User: The surface this antibody Fv covers is a patch of strands and loops on small nuclear ribonucleoprotein G from Tremellales.

Target: MSRVAQPELKKFMDRRLFLHLQGGRNVSGVLRGFDMFLNLVVDNAYEELGAGIRKPCGMVVIRGNSVSSMELLDSMRV

Starting heavy (HC) and light (LC) chains: VH: EVQLVESGGGLVQPGGSLRLSCAASGFTGDYGATHWVRQAPGKGLEWVASINLEEGYTYYADSVKGRFTISADTSKNTAYLQMNSLRAEDTAVYYCARFTVESPGRRTFYWGQGTLVTVSS VL: DIQMTQSPSSLSASVGDRVTITCRASQSIFGFFAWYQQKPGKAPKLLIYSANSLQSGVPSRFSGSRSGTDFTLTISSLQPEDFATYYCQQDYYPRFTFGQGTKVEIK

Modelled complex:
């Protein structure tokens, strides 16, 4: 998915997102806030390692410039 | 060098048991899982079972649930597949595969050479 | 469980042809998707991981792409050694699934 503009981020507040980060990293979590530079506050976050392996990260701040793209999670599966 | 070596395959009668081993060496990284994937003669790949090496959680395909048990001995860097109540349809080459996270964003799978299990009267 | 629908089941092509194989996931798996090559009597060999990342040692004529739940393996110029069966696989959920396979035959 491509980058999203700030108005589109407002629609994603309190929604669970899948974030594709620079360097091939992936994080999922609930969007709790963002600033004008699109830095994100993400709660109940997990580093998504693949093969069903998720590392809990708690609440994290993600720098806007590290986000390659984001996707809404339609449903959460374990 | 990274290696996975399966062993324990052979000929067994229906209803019998076998224990497969997957010995691993040369792996780096803290997070991973071991998987068993089988391939019946002339058929495609079928996932069988997985074990999360850090937490020990296990997962099974419906076709083997209740009959097969995956386990791991991290001190020997070896995973096992205990196969009970074997049936003719379990005849296959059994591969072990190891998922690893070698660095942030770099995920890979390594595969062993496979071991043949034949279930026949 | 998630289904991985791979097509075609087989294809014939000449050396030098561009070959495309597709795979569709029945649910979102994001980029947790791999392509494998398997030759008779050998274990599967990882070609593409994370949907579009080329595994070390794999020739650059192989590439992968993703559009939503649709995934594509492309061989830009088919070589004689590419005669094999190709499998797609999702690795997002703990219960792995593979596509049915695509046999590539060289005319």
């Amino acid at each position: 998915m491509s980058r999203v503009a700030q108005p589109e981020l407002k629609k994603f507040m309190d929604r669970r997102l899948f974030l594709h980060l620079q360097g091939g990293r992936n994080v999922s979590g609930v969007l709790r806030g963002f600033d004008m530079f699109l830095n994100l506050v993400v709660d109940n976050a997990y580093e998504e390692l693949g093969a069903g392996i998720r590392k809990p990260c708690g609440m994290v701040v993600i720098r806007g410039n590290s986000v390659s793209s984001m996707e809404l999670l339609d449903s959460m599966r374990v | 060098e990274v290696q996975l070596v399966e062993s324990g395959g052979g000929l067994v009668q229906p209803g019998g048991s076998l224990r497969l081993s997957c010995a691993a060496s040369g792996f780096t990284g803290d997070y991973g899982a071991t998987h068993w994937v089988r391939q019946a003669p002339g058929k495609g790949l079928e996932w069988v079972a997985s074990i999360n090496l850090e937490e020990g959680y296990t997962y099974y395909a419906d076709s083997v649930k209740g009959r097969f048990t995956i386990s791991a001995d991290t001190s020997k860097n070896t995973a096992y597949l205990q196969m009970n109540s074997l049936r003719a349809e379990d005849t296959a080459v059994y591969y072990c595969a190891r998922f690893t996270v070698e660095s942030p964003g770099r995920r890979t799978f390594y595969w062993g050479q496979g071991t043949l299990v034949t279930v026949s009267s | 469980d998630i289904q991985m629908t791979q097509s075609p089941s087989s294809l014939s092509a000449s050396v030098g042809d561009r070959v495309t194989i597709t795979c569709r996931a029945s649910q979102s798996i994001f980029g947790f998707f791999a392509w494998y090559q398997q030759k008779p009597g050998k274990a599967p060999k990882l070609l593409i991981y994370s949907a579009n990342s080329l595994q070390s040692g794999v020739p650059s004529r192989f590439s992968g792409s993703r559009s939503g739940t649709d995934f594509t393996l492309t061989i830009s110029s088919l070589q004689p050694e590419d005669f094999a069966t190709y499998y797609c696989q999702q690795d997002y959920y703990p219960r792995f699934t593979f596509g049915q396979g695509t046999k590539v035959e060289i005319k």

What does that patch offer?

Expert: Target L49 to I53 form a nonpolar, glycine-rich turn, flanked by charged E48, R54 and K55. Nearby lie target F18, H20, N26, E71 and L73. Numbering is sequential along each chain. All structures here, and all verdicts on binding, are computed rather than measured.

User: Is the effect of LC G31N on affinity positive, negative or null?

Expert: Positive, by prediction. Glycine in CDR-L1 only grazes target H20, whereas asparagine rests against it, probably filling empty space. This variant becomes the current lead.

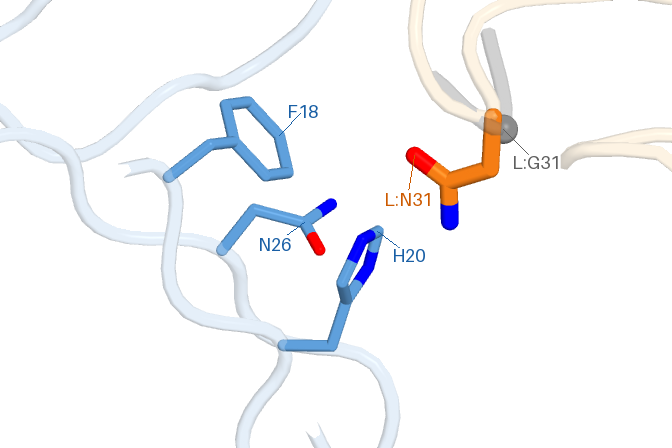
LC G31N near target F18, H20 and N26, with the old side chain gray, the new orange and target residues blue. These views use one predicted model apiece and draw its polar contacts as dashes; some don't hold up in repeat predictions, and the text doesn't count them.

User: Explain what LC P94Q does to binding.

Expert: It is predicted to impair it. Either residue in CDR-L3 lies against target G52, and LC N31 even gains a hydrogen bond to target N26, so the contacts don't explain the decline. Proline stays.

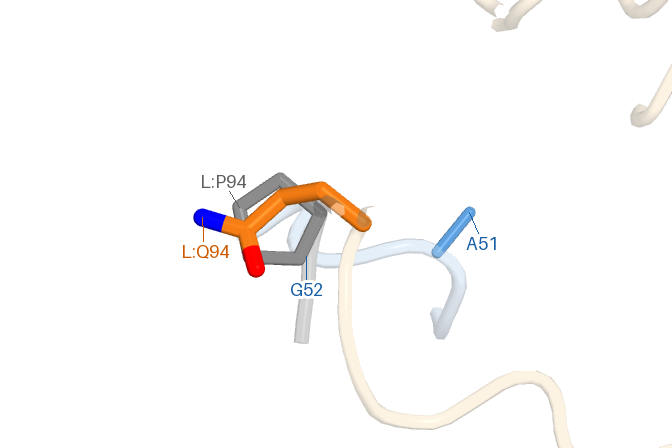
LC P94Q beside target A51 and G52.

User: Would dropping LC F30W with LC Y92D from the panel mean missing a better binder?

Expert: No, drop it; predicted binding falls sharply, with no reliable placement on the target. In the current lead, LC F30 nestles against target F18, E71 and L73, while LC Y92 skims F18, E48 and their neighbors. Tryptophan may be too bulky, or target E48 may repel aspartate.

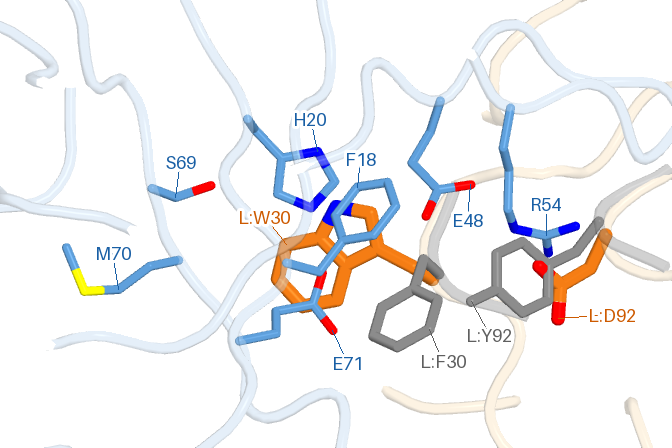
LC F30W and Y92D, laid onto the earlier design's pose, near target F18, E48, R54 and E71.

User: Give me a call on LC F30W with LC F32L: keep, cut or indifferent?

Expert: Cut; modelled binding is far worse, again without a trustworthy pose. LC F32 normally meets target F18, N26, E48 and G50, so both rings touching F18 change at once. Tryptophan is common to both variants but never appears alone.

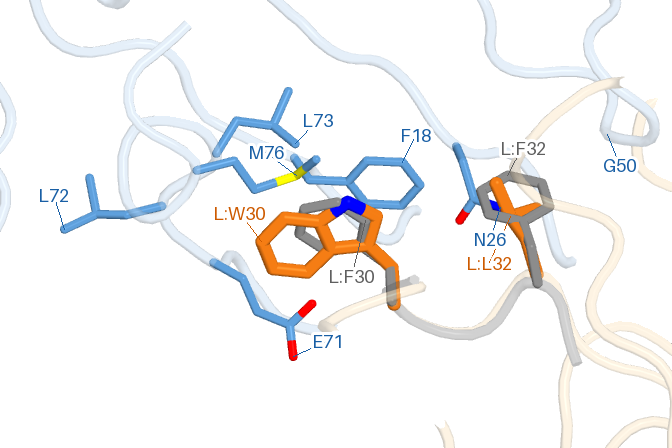
LC F30W and F32L near target F18, N26, G50, E71 and L73.

User: What is the expected affinity change for HC Y31D with HC G105F?

Expert: A large decrease, and the complex cannot be modelled with confidence. HC Y31 in CDR-H1 lies against target L49 and K55, hydrogen bonding to the lysine. HC G105 in CDR-H3 brushes target G23, G24 and R25. Losing the first ring or crowding in the second could be responsible.

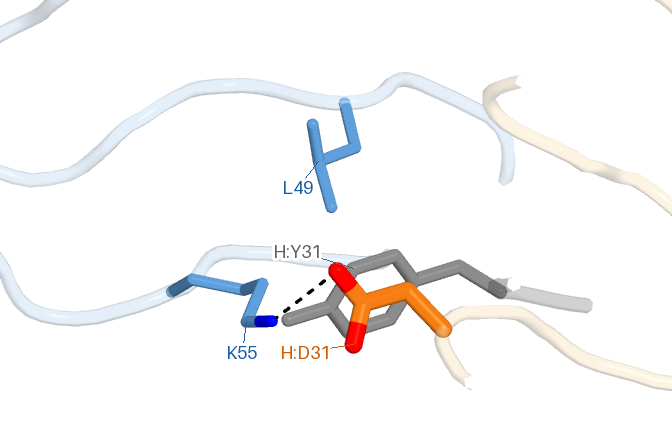
HC Y31D beside target L49 and K55.

User: In which direction does HC R106G push binding?

Expert: Steeply downward in the prediction, leaving no dependable pose. This arginine has no lasting target contact, so the interface offers no explanation. A glycine here might loosen CDR-H3.

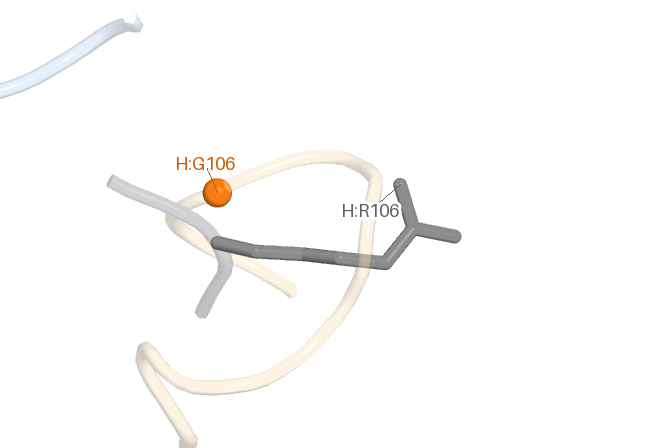
HC R106G, with no target residue close enough to draw.

User: Is HC G105Q positive, negative or null for affinity?

Expert: Negative, as computed. Glutamine settles against target G23, which glycine only brushes, and HC Y31 picks up target I53. Since added contact doesn't help, the loop may need glycine's flexibility or small size. Glycine stays.

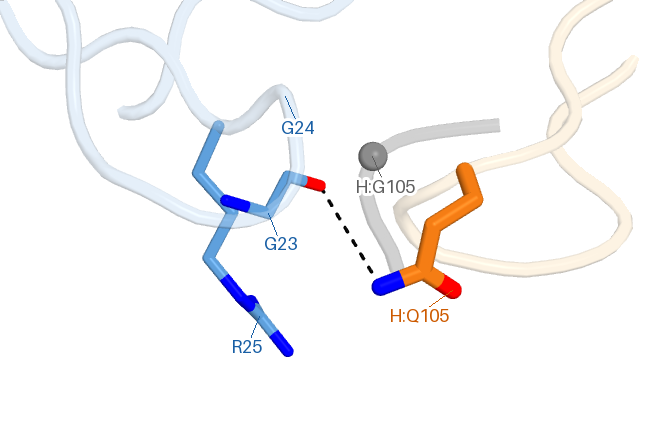
HC G105Q near target G23, G24 and R25.

User: What does LC N31S with LC F32Y do to binding?

Expert: It is predicted to impair it greatly, so neither is kept. Serine nearly lets go of target H20. Tyrosine retains target F18 and G50 and hydrogen bonds to N26 and the E48 backbone, but those bonds may not repay the cost of burying a hydroxyl. Either change could be at fault.

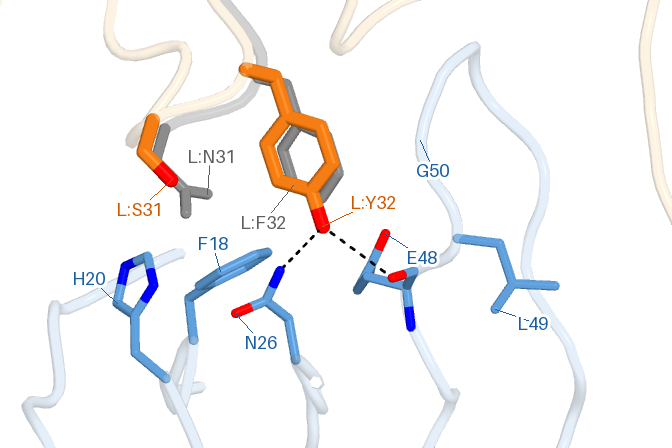
LC N31S and F32Y near target F18, H20, N26, E48 and G50.

User: If I drop HC Y31S with HC F99Y, do I miss a better binder?

Expert: No; modelled binding declines. Serine gives up the hold on target L49 and K55. Tyrosine in CDR-H3 covers target L49, G50, A51 and I53 as phenylalanine does, adding a hydrogen bond to the L49 backbone, and LC Y93 reaches target M76. The lost HC Y31 ring is a plausible cause, though not isolated.

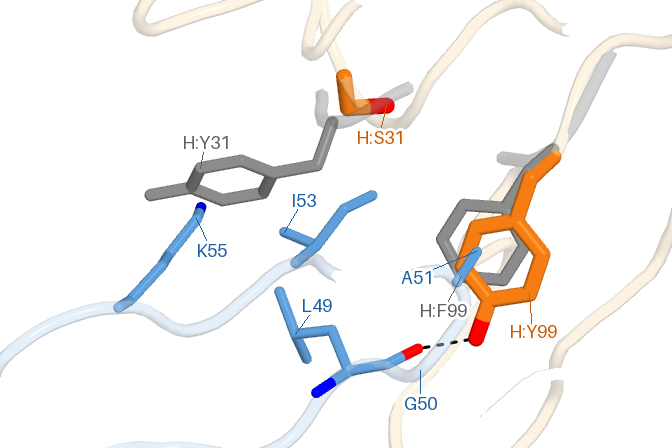
HC Y31S and F99Y near target L49, G50, A51, I53 and K55.

User: Keep, cut or indifferent on HC A33S with HC E54Y?

Expert: Keep; predicted binding improves, and this becomes the current lead. Serine in CDR-H1 lightly touches target A51 as well as I53, which alanine already grazes. Neither residue at HC 54, in CDR-H2, steadily engages the target. Such small differences neither explain the gain nor show which change earns it.

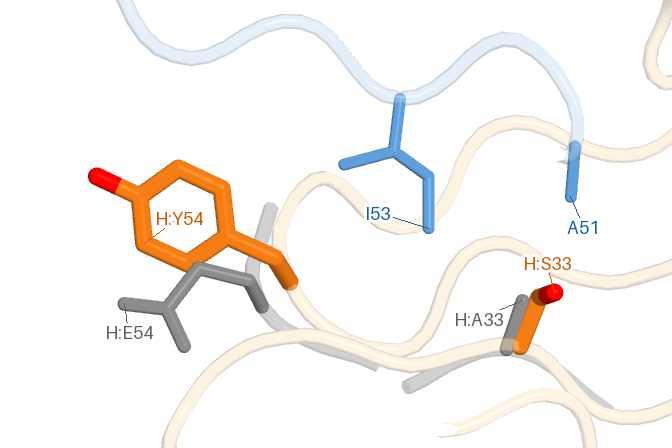
HC A33S and E54Y with target A51 and I53.

User: What affinity change is expected for HC F99D?

Expert: A large decrease, with no credible pose remaining. The ring covers target L49, G50, A51 and I53. Aspartate is shorter and brings a charge to that nonpolar turn, which likely removes a central anchor.

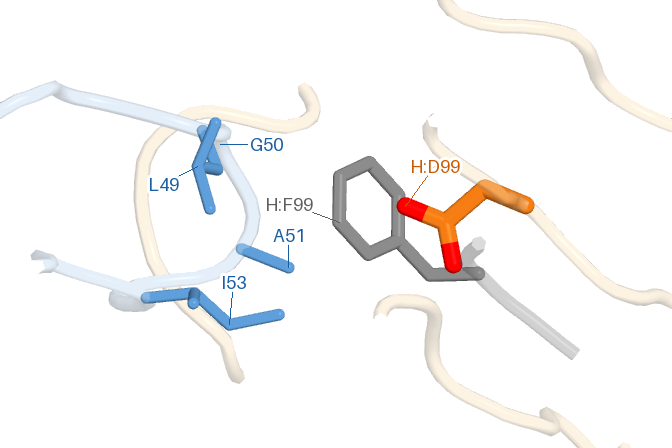
HC F99D beside target L49, G50, A51 and I53.

User: Which way does HC D30E push binding?

Expert: Nowhere; the prediction stays about level. Neither acid holds a target contact, and although LC P94 now also meets target A51, the current lead stands.

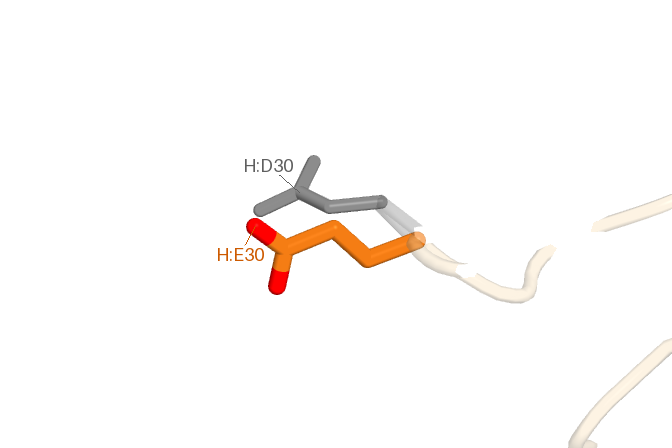
HC D30E, with no target residue near enough to show.

User: Is the effect of LC Y92T positive, negative or null?

Expert: Strongly negative in the model. Threonine preserves the main-chain hydrogen bond to target G52 and touches M76, but LC S28 loses target M76 and LC F32 loses target N26. The tyrosine ring may help position neighboring CDR-L1.

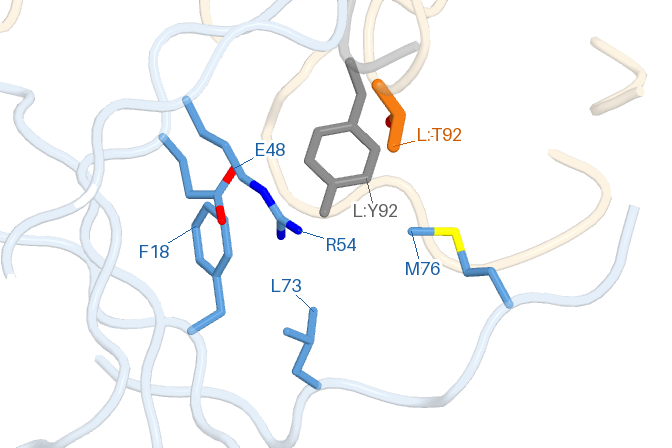
LC Y92T near target F18, E48, R54, L73 and M76.

User: Explain what LC P94Q does to binding in the current lead.

Expert: It leaves predicted binding essentially unchanged, so it is not adopted. Glutamine still lies against target G52 and now hydrogen bonds to its backbone. That may offset the earlier penalty, but in neither background does it beat proline.

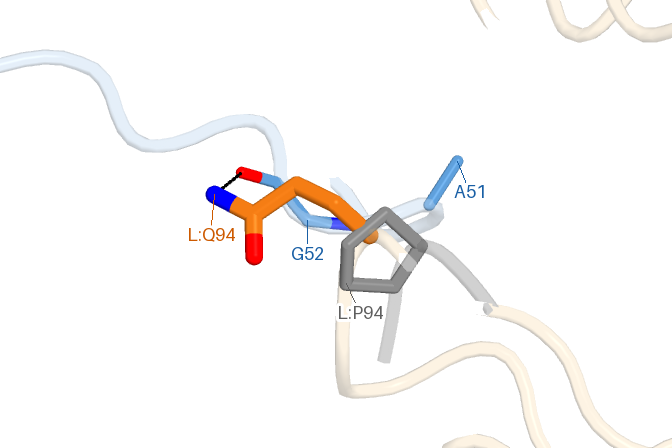
LC P94Q next to target A51 and G52.

User: Would dropping HC S33G with HC F99Y cost me a better binder?

Expert: No; computed binding is far weaker. Glycine loses serine's light touch on target A51, while tyrosine again bonds to the target L49 backbone. HC N52 and Y54 move onto target I53, and Y54 onto L49, but HC Y31 loses target L49 and K55, and LC F30 loses target F18. The binder seems to shift off its established contacts, through either change or both.

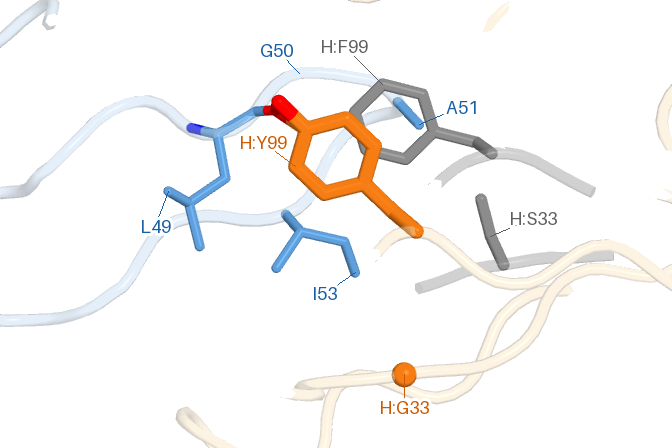
HC S33G and F99Y near target L49, G50, A51 and I53.

User: What's your call on LC F32Y with LC D91G?

Expert: Cut; predicted binding worsens greatly. Tyrosine again bonds to target N26 and the E48 backbone, and glycine keeps the main-chain bond to target A51. Further hydrogen bonds join HC R107, LC N31 and LC Y92 to target G24, N26 and A51, respectively. A buried hydroxyl or a floppier CDR-L3 might outweigh them.

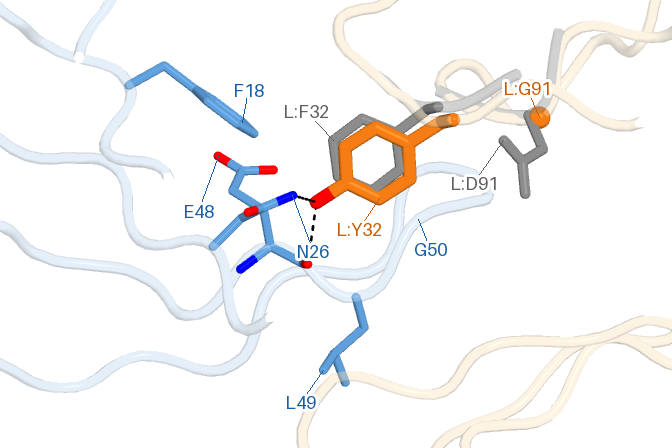
LC F32Y and D91G near target F18, N26, E48, L49 and G50.

User: What is the expected affinity change for LC Y92D with LC Y93F?

Expert: A large decrease. Aspartate trades the main-chain bond to target G52 for a salt bridge with R77, and phenylalanine loses tyrosine's faint contacts with target A51, G52 and M76. LC F30 gains target R77, while LC F32 loses target N26. Given the threonine result, removing the LC Y92 ring is the likelier cause.

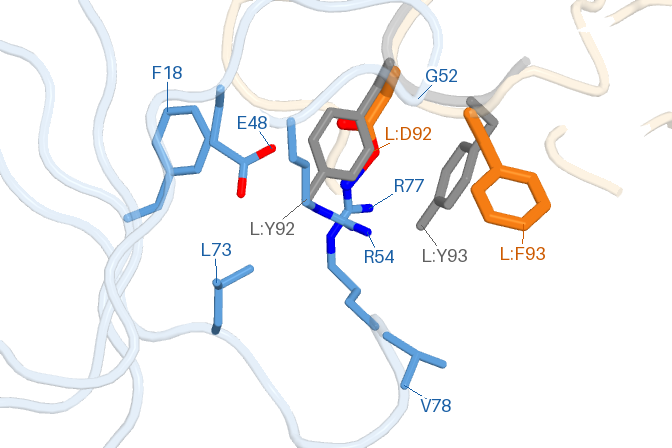
LC Y92D and Y93F near target F18, E48, G52, R54 and R77.

User: In which direction does LC Y93S push binding?

Expert: Upward, by prediction, making this the current lead. Tyrosine skims target A51, G52 and M76, and serine only G52. However, LC D91 gains hydrogen bonds to the backbone of target A51 and G52, while the LC Y92 backbone switches from target G52 to R54. A smaller side chain probably lets CDR-L3 sit better against the turn.

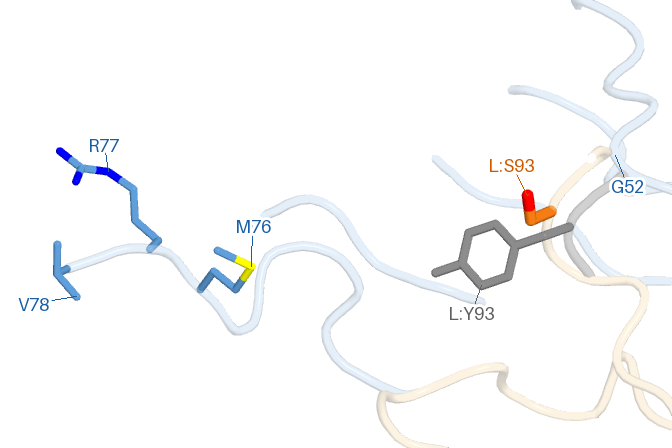
LC Y93S near target G52, M76, R77 and V78.

User: Which design is best overall?

Expert: The one carrying HC A33S, HC E54Y, LC G31N and LC Y93S. Its predicted binding is far better than the starting design's, with moderate confidence in the interface.

Final sequences: VH: EVQLVESGGGLVQPGGSLRLSCAASGFTGDYGSTHWVRQAPGKGLEWVASINLYEGYTYYADSVKGRFTISADTSKNTAYLQMNSLRAEDTAVYYCARFTVESPGRRTFYWGQGTLVTVSS VL: DIQMTQSPSSLSASVGDRVTITCRASQSIFNFFAWYQQKPGKAPKLLIYSANSLQSGVPSRFSGSRSGTDFTLTISSLQPEDFATYYCQQDYSPRFTFGQGTKVEIK

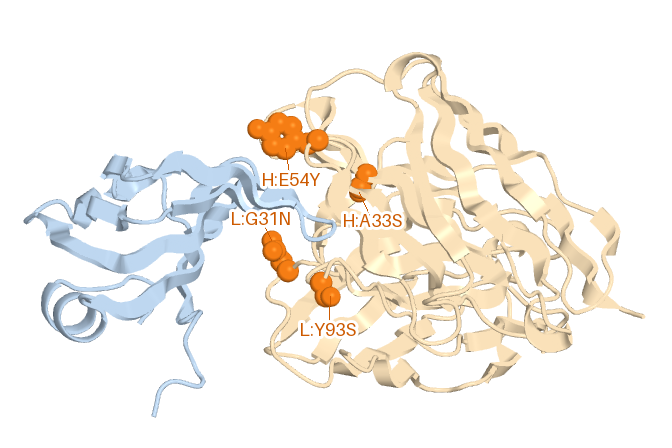
The whole final complex, with the target pale blue, the binder pale orange and side chains that differ from the start as orange spheres.

User: What does this target want from a binder?

Expert: The predictions favor aromatic cover for the target's L49 to I53 turn, from HC Y31, HC F99, HC F109 and LC F96. They also favor hydrogen bonds to its backbone from LC D91 and HC R107, with a small residue at LC 93. Around target F18, they favor phenylalanine at LC 30 and 32, with LC N31 against target H20 and framework LC R66 paired with target E71.

They disfavor aspartate at HC 99, losing the LC Y92 ring, and replacing HC G105 or R106, despite their scant contact. Tyrosine at LC 32 or HC 99 appears only in paired changes, all predicted to bind worse, so an extra hydrogen bond is not reason enough to make a change.